The target was an ester cyclase from Streptomyces: MTDLDAVRRDRGTAEDTVRRFFTTLTAPGEPPPLNDLLDEDAHSHDPMNPQDTIGLDNIRAEHRMWHAAFDAAFAVEDLLAQGDRACARWTWRATHTGEFLGIAPTGRRVAMTGTTFFRLGADGKITELWWQHDQLGLMEQLGALDELEQ

The starting antibody Fv, its heavy (H:) and light (L:) chains each numbered sequentially, was: VH: QVQLVESGGGVVRPGRSLRLSCAASGFTFSDYGMNWVRQAPGKGLEWVAYINSRGNEQYYRDSVKGRFTISRDDSKNTLYLQMNSLRTEDTAVYYCARETFGVDDDIPFIYGMDVWGLGTTVTVSS VL: DIVMTQSPLSLSVTPGEPASISCRSSQSVVAGDIFNDLDWYLQKPGHSPQLLIYLASNRFSGVPDRFSGSGSGTEYTLKISRVEAEDVGVYYCMQNLEFPYTFGQGTKLEIK

The two are predicted to dock like this:
């Protein structure tokens, strides 16, 4: 198999890997392992966090914190893949069922939109991802911004 | 087949207690939030209580708060409603209803009560 | 609590003719400016309620396409393009944006 053939095959693999990533995050209950999808040393960038989340175990721990506060699902609205890169535009829908950033569970239906940019390695695993999502809109829905108005 | 079957209804005097059960089958019970909805004779539907899929959050209508307790036992696929200090205005048919959540190819996120039991009748009279 | 108000409360329709039921909420039932958290249920005589429409406009599995839902914010409508005998029953709107979940009063549909 030539290097060119490997790159062409990896484009289809990149799209499949990213769709499976979001399916994994949508699963009810304890999410399945991410070790088939993410590199052991993957980097996750989220402006919500003061520091990058480095490594598969830390990314799983971050996901568990979100899962502890929300019963949630992702819908992938668009997905573009080229070479070792992919970008997903998504909608996130949840029920606020646990404590989140000091906010007691409200039972409220919440939604936000976002995008995630991915970089994949030669083995087809995600090595880096960048989140952009409407955190301000989420906090407004949870009632966290009402106190700031006065 | 997906099914919910309520039991435990009956005739009791005011101030007494009843425990309703709702047996679930044909689906993975632990994946779903669950509701109790009641209907007084000749009246409309009235939501009573909700418990999330994890079982760690419960919500109630104000008129039953402090008297009714919703709970679930996922190992038995069973939803419960413990009703204490019953009043005549609690007289109704009580339905359990499954709240669904998820995404599939052609359907957006769904939070409706998509599966209902046949109901169990609670009558509170002096 | 979000109050749901239905109109009319009773409706008598000649078979084959259209029907329209309104539901108004006391405040917006929209999540994230994206999802209208408004359901429609039908309770046929002697039966448990059944889901017809979710998220204001989506037909639940098995619901005939003569049923349609529309609306946003605080104003919602259920339409039946051609009423059939099997459509008899009581129709309820319900908001599920926040607890307590609240139903409208119900609209009884009859055939004349």
């Amino acid at each position: 198999m030539t290097d060119l053939d490997a790159v062409r095959r990896d484009r289809g693999t990149a799209e499949d890997t990213v769709r499976r990533f979001f399916t994994t995050l949508t699963a009810p209950g304890e999410p399945p392992p991410l070790n088939d999808l993410l590199d052991e040393d993957a980097h996750s960038h989220d402006p919500m966090n003061p520091q990058d989340t480095i490594g598969l175990d830390n990314i799983r721990a971050e996901h568990r914190m979100w899962h502890a506060a929300f019963d949630a699902a992702f819908a992938v609205e668009d997905l573009l893949a080229q070479g070792d890169r992919a970008c997903a535009r998504w909608t996130w829908r949840a029920t606020h069922t646990g404590e989140f950033l000091g906010i007691a569970p409200t039972g409220r239906r919440v939604a936000m939109t976002g995008t995630t940019f991915f970089r994949l390695g030669a083995d087809g695993k995600i090595t880096e991802l960048w989140w952009q999502h409407d955190q301000l809109g989420l906090m407004e829905q949870l009632g966290a911004l009402d106190e700031l108005e006065q | 087949q997906v099914q919910l079957v309520e039991s435990g209804g009956g005739v009791v005097r005011p101030g007494r207690s009843l425990r309703l059960s709702c047996a679930a089958s044909g689906f993975t019970f632990s994946d779903y939030g669950m509701n109790w909805v009641r209907q007084a004779p000749g009246k409309g539907l009235e939501w009573v209580a909700y418990i999330n899929s994890r079982g760690n959050e419960q919500y109630y209508r104000d008129s039953v708060k402090g008297r009714f307790t919703i709970s679930r036992d996922d190992s038995k696929n069973t939803l419960y409603l413990q009703m204490n200090s019953l009043r005549t205005e609690d007289t109704a048919v009580y339905y359990c209803a499954r709240e669904t959540f998820g995404v599939d190819d052609d359907i957006p996120f769904i939070y409706g009560m998509d599966v209902w039991g046949l109901g169990t009748t609670v009558t509170v009279s002096s | 609590d979000i109050v749901m108000t239905q109109s009319p409360l009773s409706l008598s329709v000649t078979p084959g003719e259209p029907a329209s039921i309104s539901c108004r909420s006391s405040q917006s039932v929209v999540a994230g400016d994206i999802f209208n958290d408004l359901d429609w249920y039908l309770q046929k005589p002697g039966h448990s309620p059944q889901l017809l429409i979710y998220l204001a406009s989506n037909r639940f599995s098995g619901v005939p396409d003569r049923f349609s839902g529309s609306g946003s914010g605080t104003e919602y409508t259920l339409k039946i393009s051609r009423v059939e005998a099997e459509d008899v029953g009581v129709y309820y709107c319900m908001q599920n944006l926040e607890f307590p979940y609240t139903f409208g009063q119900g609209t009884k549909l009859e055939i004349k």

Every structure and outcome here came from computation, not from laboratory measurement.

The first mutant paired H:F109L with L:E98Q on the binder: predicted binding went up against the start, making it the incumbent. In CDR-H3, phenylalanine had spanned target strand residues A73 to A75 and T91 to R93. The smaller leucine lay against A72, A73 and R93 and made a backbone hydrogen bond to R93. In CDR-L3, glutamine replaced a salt bridge to target R108 with a hydrogen bond. Leucine may have seated the loop more comfortably, but neither swap could be credited alone.

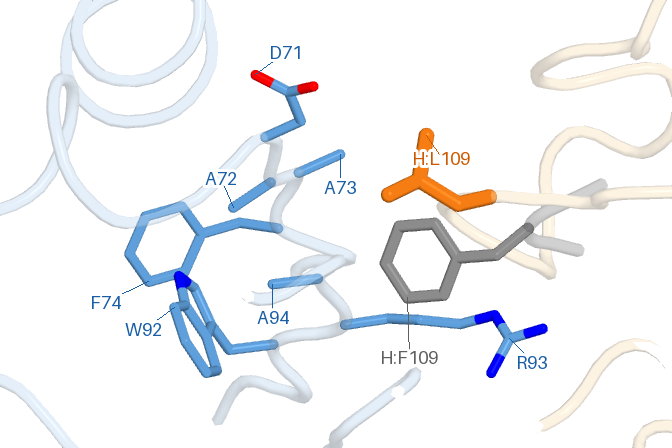
H:F109L near target A72, A73, F74 and R93, with the old side chain gray, the new one orange and target residues blue. In every panel, a dashed line is a polar contact in that particular model; the text follows the consensus of the predictions, so the two can differ.

The L:F35M mutant was predicted to bind the target worse than the incumbent. This CDR-L1 phenylalanine had covered target T91, R93 and A111, whereas methionine reached only the first two. L:N96 and L:Y101 also lost their contacts with target R109. A broad, rigid ring probably suited this stretch of sheet better than a flexible chain.

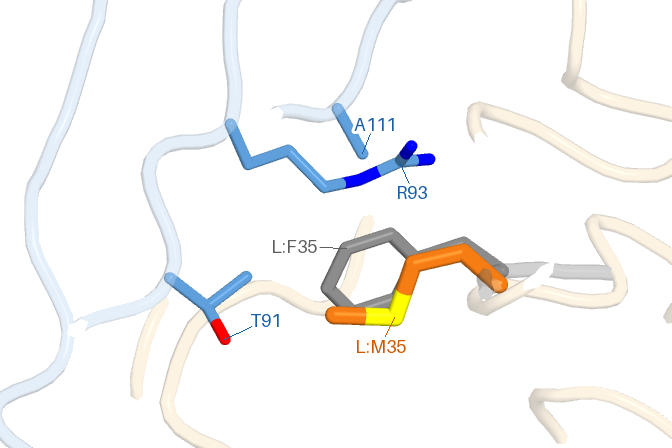
L:F35M beside target T91, R93 and A111.

The L:I34T mutant was compared with the incumbent, and its modelled binding was judged equivalent, so it was not kept. The CDR-L1 isoleucine had only grazed target T91, A111 and T113, and threonine made no lasting contact. There was apparently little hydrophobic packing to lose.

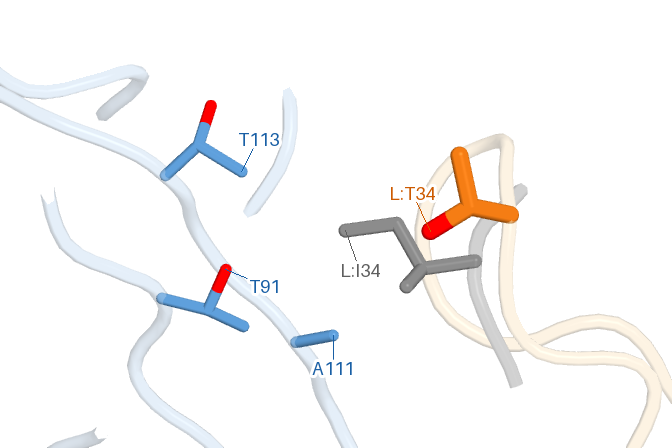
L:I34T with target T91, A111 and T113.

H:E99Q on the binder sent predicted binding far below the incumbent's. The CDR-H3 glutamate had formed a salt bridge with target R109, which glutamine merely brushed, and L:Y101 came away from the same arginine. Because the swap nearly preserved size and shape, the lost negative charge was the likely cause.

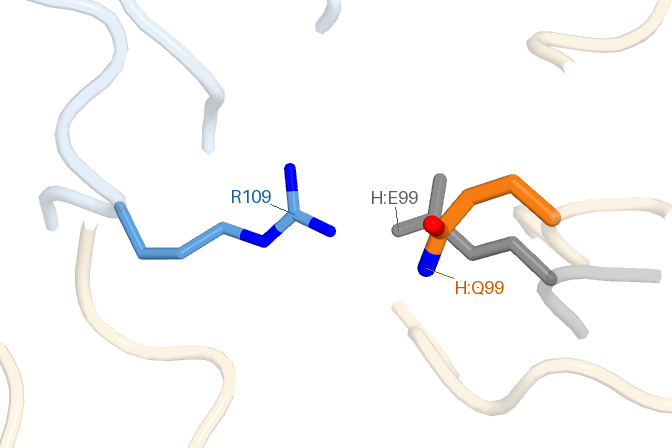
H:E99Q beside target R109.

The H:R54K mutant was expected to bind about as well as the incumbent, which stayed in place. In CDR-H2, arginine had rested on the target's helical H67, hydrogen-bonded to it and formed a salt bridge with target D71. Lysine retained only a hydrogen bond to H67, suggesting that the other interactions contributed little on balance.

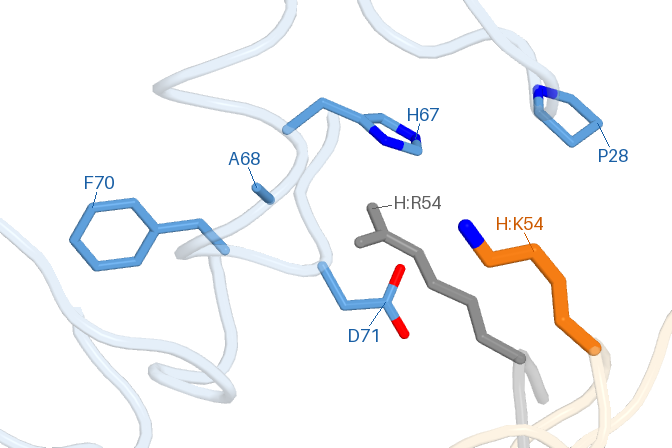
H:R54K near target H67, A68, F70 and D71.

Set against the incumbent, the L:G32E mutant was judged worse in predicted binding. The backbone of this CDR-L1 glycine had hydrogen-bonded to target Q141. Glutamate still bonded to Q141 and added contact with target A111, but it brought a negative charge close to target D134. That repulsion may have outweighed the added packing, and H:L109 also lost its backbone bond to target R93.

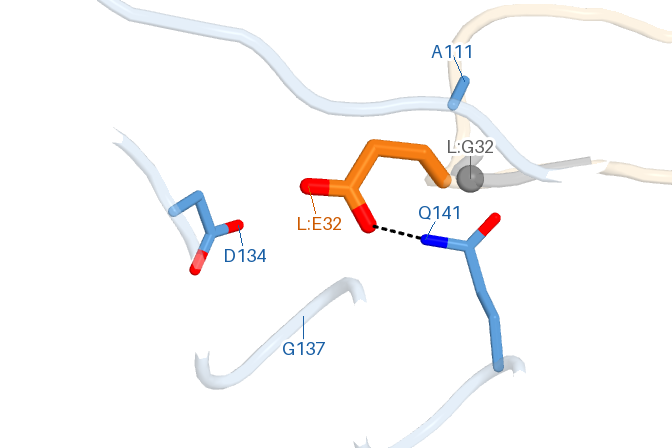
L:G32E among target A111, D134, G137 and Q141.

H:R54K together with L:F99I left predicted binding flat, and neither swap was carried forward. This time lysine retained the salt bridge to target D71 and the bond to the backbone of target H67. In CDR-L3, isoleucine lay against target G107 just as phenylalanine had. Both replacements seemed able to do their predecessors' work.

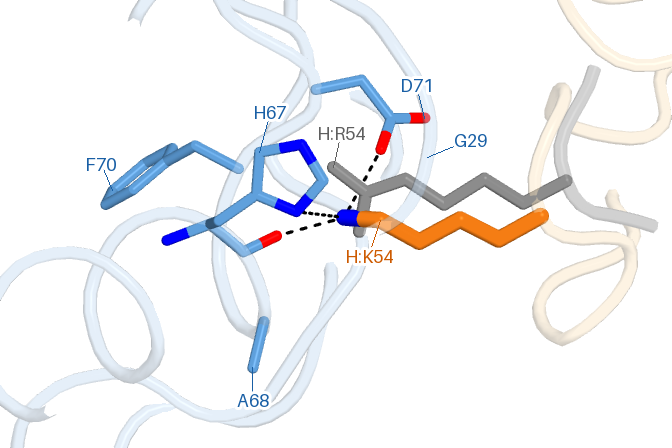
H:R54K in the double mutant, near target H67, F70 and D71.

The L:F35E mutant bound the target worse than the incumbent, by prediction. Glutamate formed a salt bridge with target R93 but gave up the ring's contacts with T91 and A111. The pose shifted, and L:D37 lost its own salt bridge to R93, so one ion pair simply replaced another. Together with the methionine result, this pointed to aromatic coverage as the position's role.

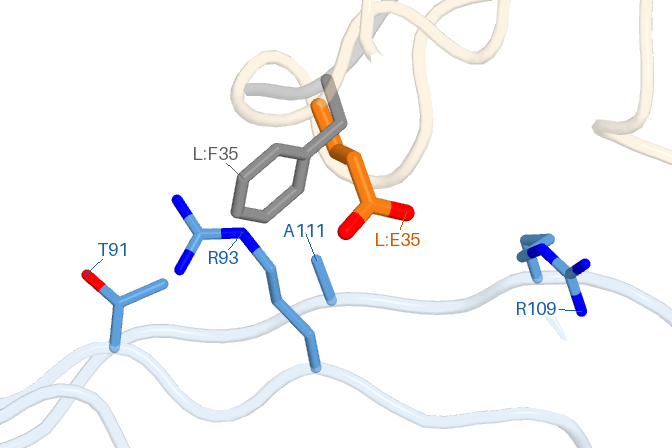
L:F35E with target T91, R93, R109 and A111.

The L:G32W mutant was weighed against the incumbent, and its computed binding was judged far worse. Glycine had offered a backbone hydrogen bond to target Q141; with tryptophan, the binder could not be placed reliably, so no new contacts could be read. The setbacks with both glutamate and tryptophan suggested limited room, or a loop shape that depended on glycine.

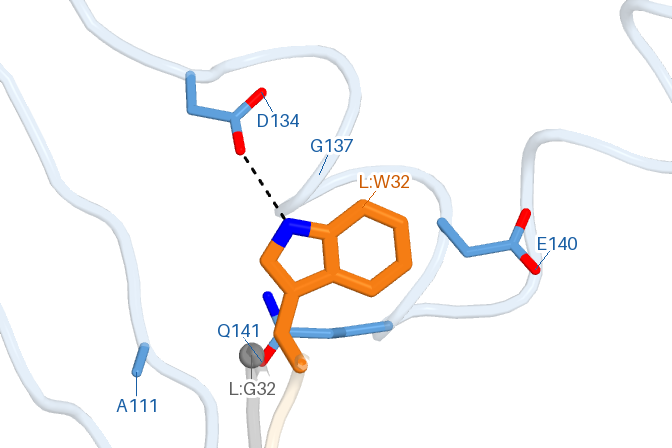
L:G32W with target A111, D134, G137, E140 and Q141.

With H:D106N on the binder, predicted binding stayed level and the incumbent stood. The CDR-H3 aspartate had only skimmed target A75, and asparagine found no regular partner. Unlike H:E99, this acid had no salt bridge to the target, which probably explained why its charge was dispensable.

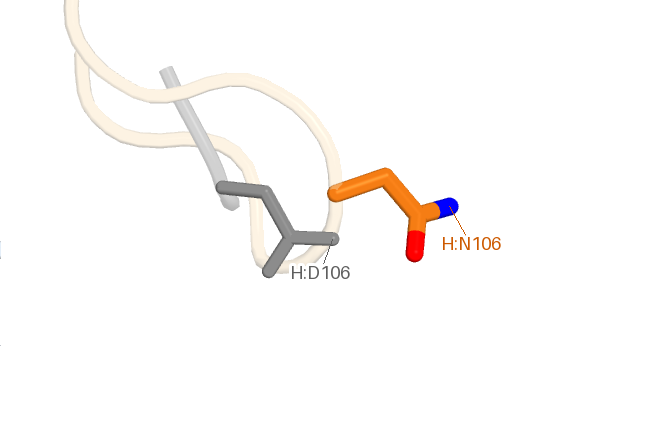
H:D106N, with no target residue close enough to be drawn.

The H:R54T mutant was predicted to bind about equally well and was not adopted. The short threonine made no persistent contact, abandoning arginine's bonds to target H67 and D71. As with lysine, a well-connected side chain proved replaceable, perhaps because its polar contacts barely repaid the cost of displacing water.

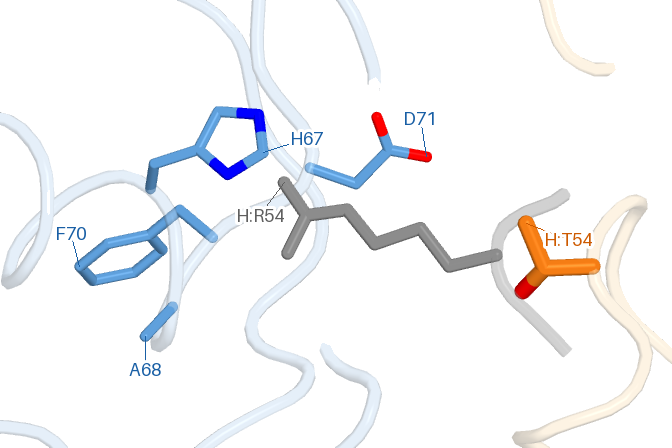
H:R54T near target H67, A68, F70 and D71.

The H:E57T mutant was compared with the incumbent, was judged better in predicted binding, and took its place. Both glutamate and threonine at this CDR-H2 position rested on the target's loop residue T97. Elsewhere, H:F101 gained packing against target A72, A73 and R93, although it had also done so in the unfavorable L:G32E mutant. A short, neutral side chain may have been easier to bury than an unpaired charge, but the contacts did not settle the reason.

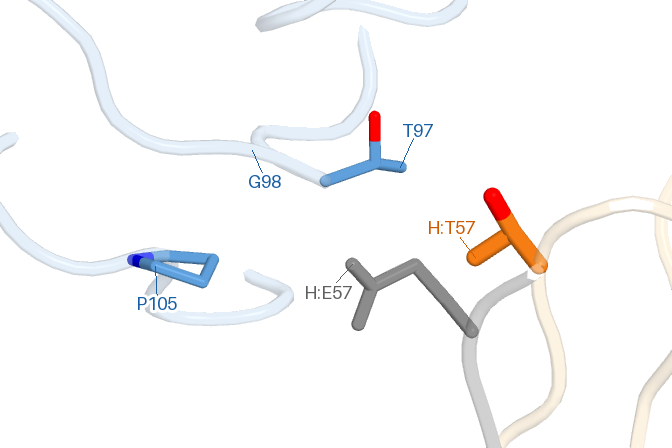
H:E57T beside target T97, G98 and P105.

H:S53E combined with H:Y111M brought predicted binding down sharply against the new incumbent. In CDR-H2, a serine that had scarcely reached target P28 became a glutamate close to the like-charged target D71. In CDR-H3, tyrosine had lain against target R93 and R109, while methionine held neither. Repulsion and lost packing were both plausible causes, and their shares could not be separated.

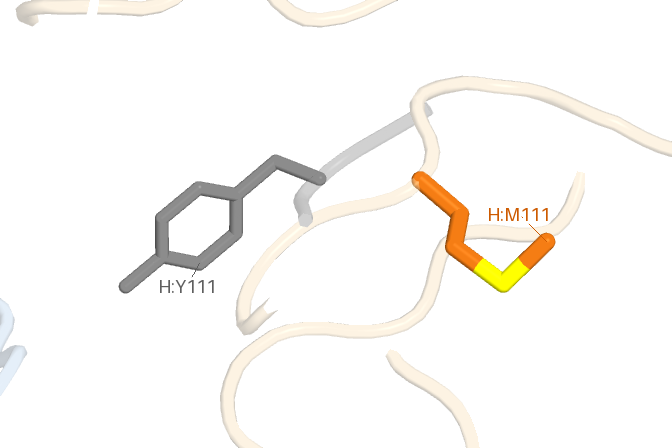
H:Y111M, with the old binder laid onto the new pose and no target residue close enough to be drawn.

The mutant carrying H:N52K and H:L109W was expected to bind far worse. Lysine turned a CDR-H2 hydrogen bond to target D71 into a salt bridge, while H:R54 lost its own bridge there. In the incumbent, H:L109 covered target A73, F74, A75, T91 and R93; tryptophan kept A73 and R93 and reached T26, but left the rest. The larger side chains may have fitted poorly, though neither was tested alone.

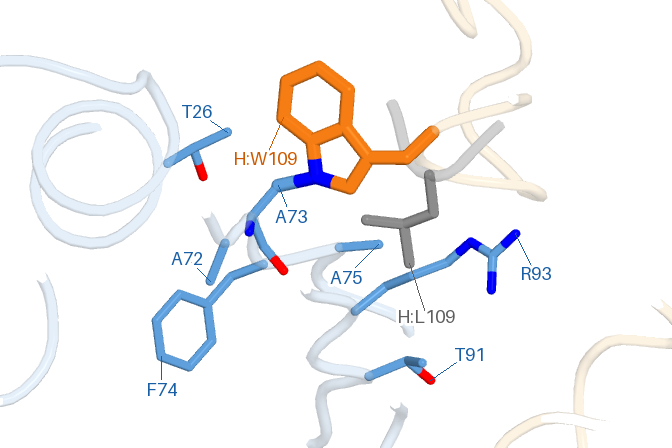
H:L109W among target T26, A73, F74, A75, T91 and R93.

Against the incumbent, the modelled binding of the H:Y111E mutant was judged worse. Glutamate formed salt bridges with target R93 and R109, the arginines on which tyrosine had rested, while H:F101 moved off target A72 and A73. Charge pairing apparently did not compensate for the ring, whose flat face can pack against arginine without the heavy cost of stripping water from a carboxylate.

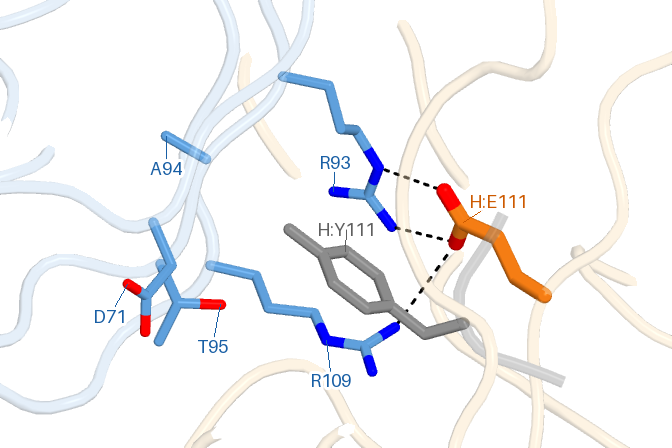
H:Y111E near target D71, R93 and R109.

H:P108L with H:L109S on the binder lowered predicted binding relative to the incumbent. Proline had touched target A75, whereas its replacement made no stable contact. Serine gave up leucine's spread across the target strands and only grazed R93, which H:F101 also released. Lost hydrophobic surface, a looser CDR-H3 or both could have been responsible.

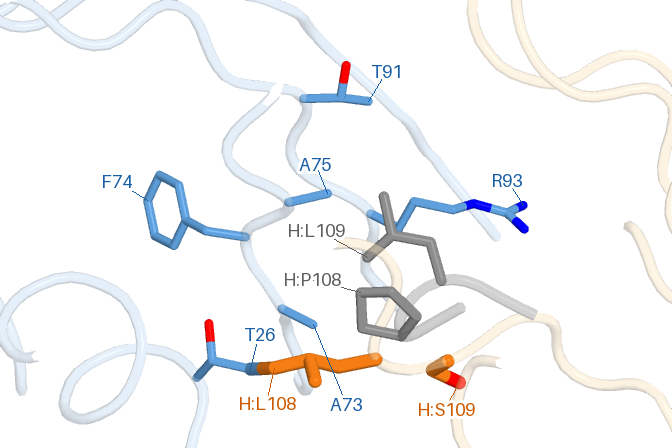
H:P108L and H:L109S near target A73, F74, A75, T91 and R93.

The best design overall carried H:E57T, H:F109L and L:E98Q. It was predicted to bind far better than the start, and its interface was modelled with confidence.

Its sequence was: VH: QVQLVESGGGVVRPGRSLRLSCAASGFTFSDYGMNWVRQAPGKGLEWVAYINSRGNTQYYRDSVKGRFTISRDDSKNTLYLQMNSLRTEDTAVYYCARETFGVDDDIPLIYGMDVWGLGTTVTVSS VL: DIVMTQSPLSLSVTPGEPASISCRSSQSVVAGDIFNDLDWYLQKPGHSPQLLIYLASNRFSGVPDRFSGSGSGTEYTLKISRVEAEDVGVYYCMQNLQFPYTFGQGTKLEIK

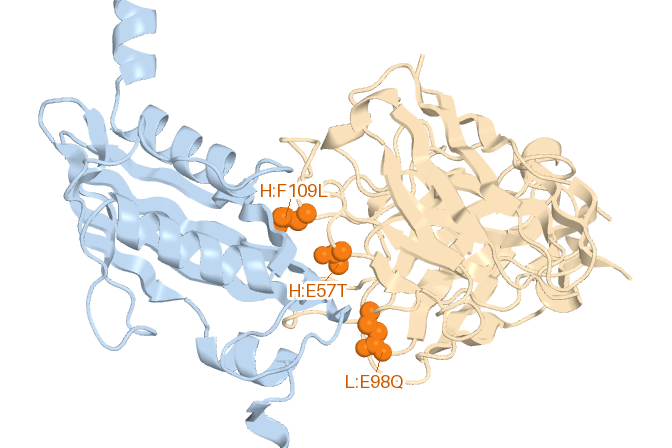
The whole final complex, with the target pale blue, the binder pale orange and side chains that differ from the start as orange spheres.

The predictions favored a binder that met the target's strand arginines, R93 and R109, with both charge and aromatic surface. H:E99 supplied an acid for R109, H:Y111 laid a ring against both arginines, and L:F35 covered R93 and its neighbors. L:D37 paired with R93, and the backbones of L:N96 and L:L97 bonded to R109, although these positions were never varied. The best design also placed a medium-sized hydrophobic residue at H:109 over the target's A73 to A75 strand, a small neutral one at H:57 beside target T97, and glycine at L:32 near target Q141.

H:54, H:106, L:34 and L:99 tolerated the swaps tried. The predictions disfavored neutralizing H:E99, enlarging L:G32, and trading the rings of L:F35 or H:Y111 even for new salt bridges. More tentatively, they argued against very large or very small residues at H:109 and against acids near target D71 or D134.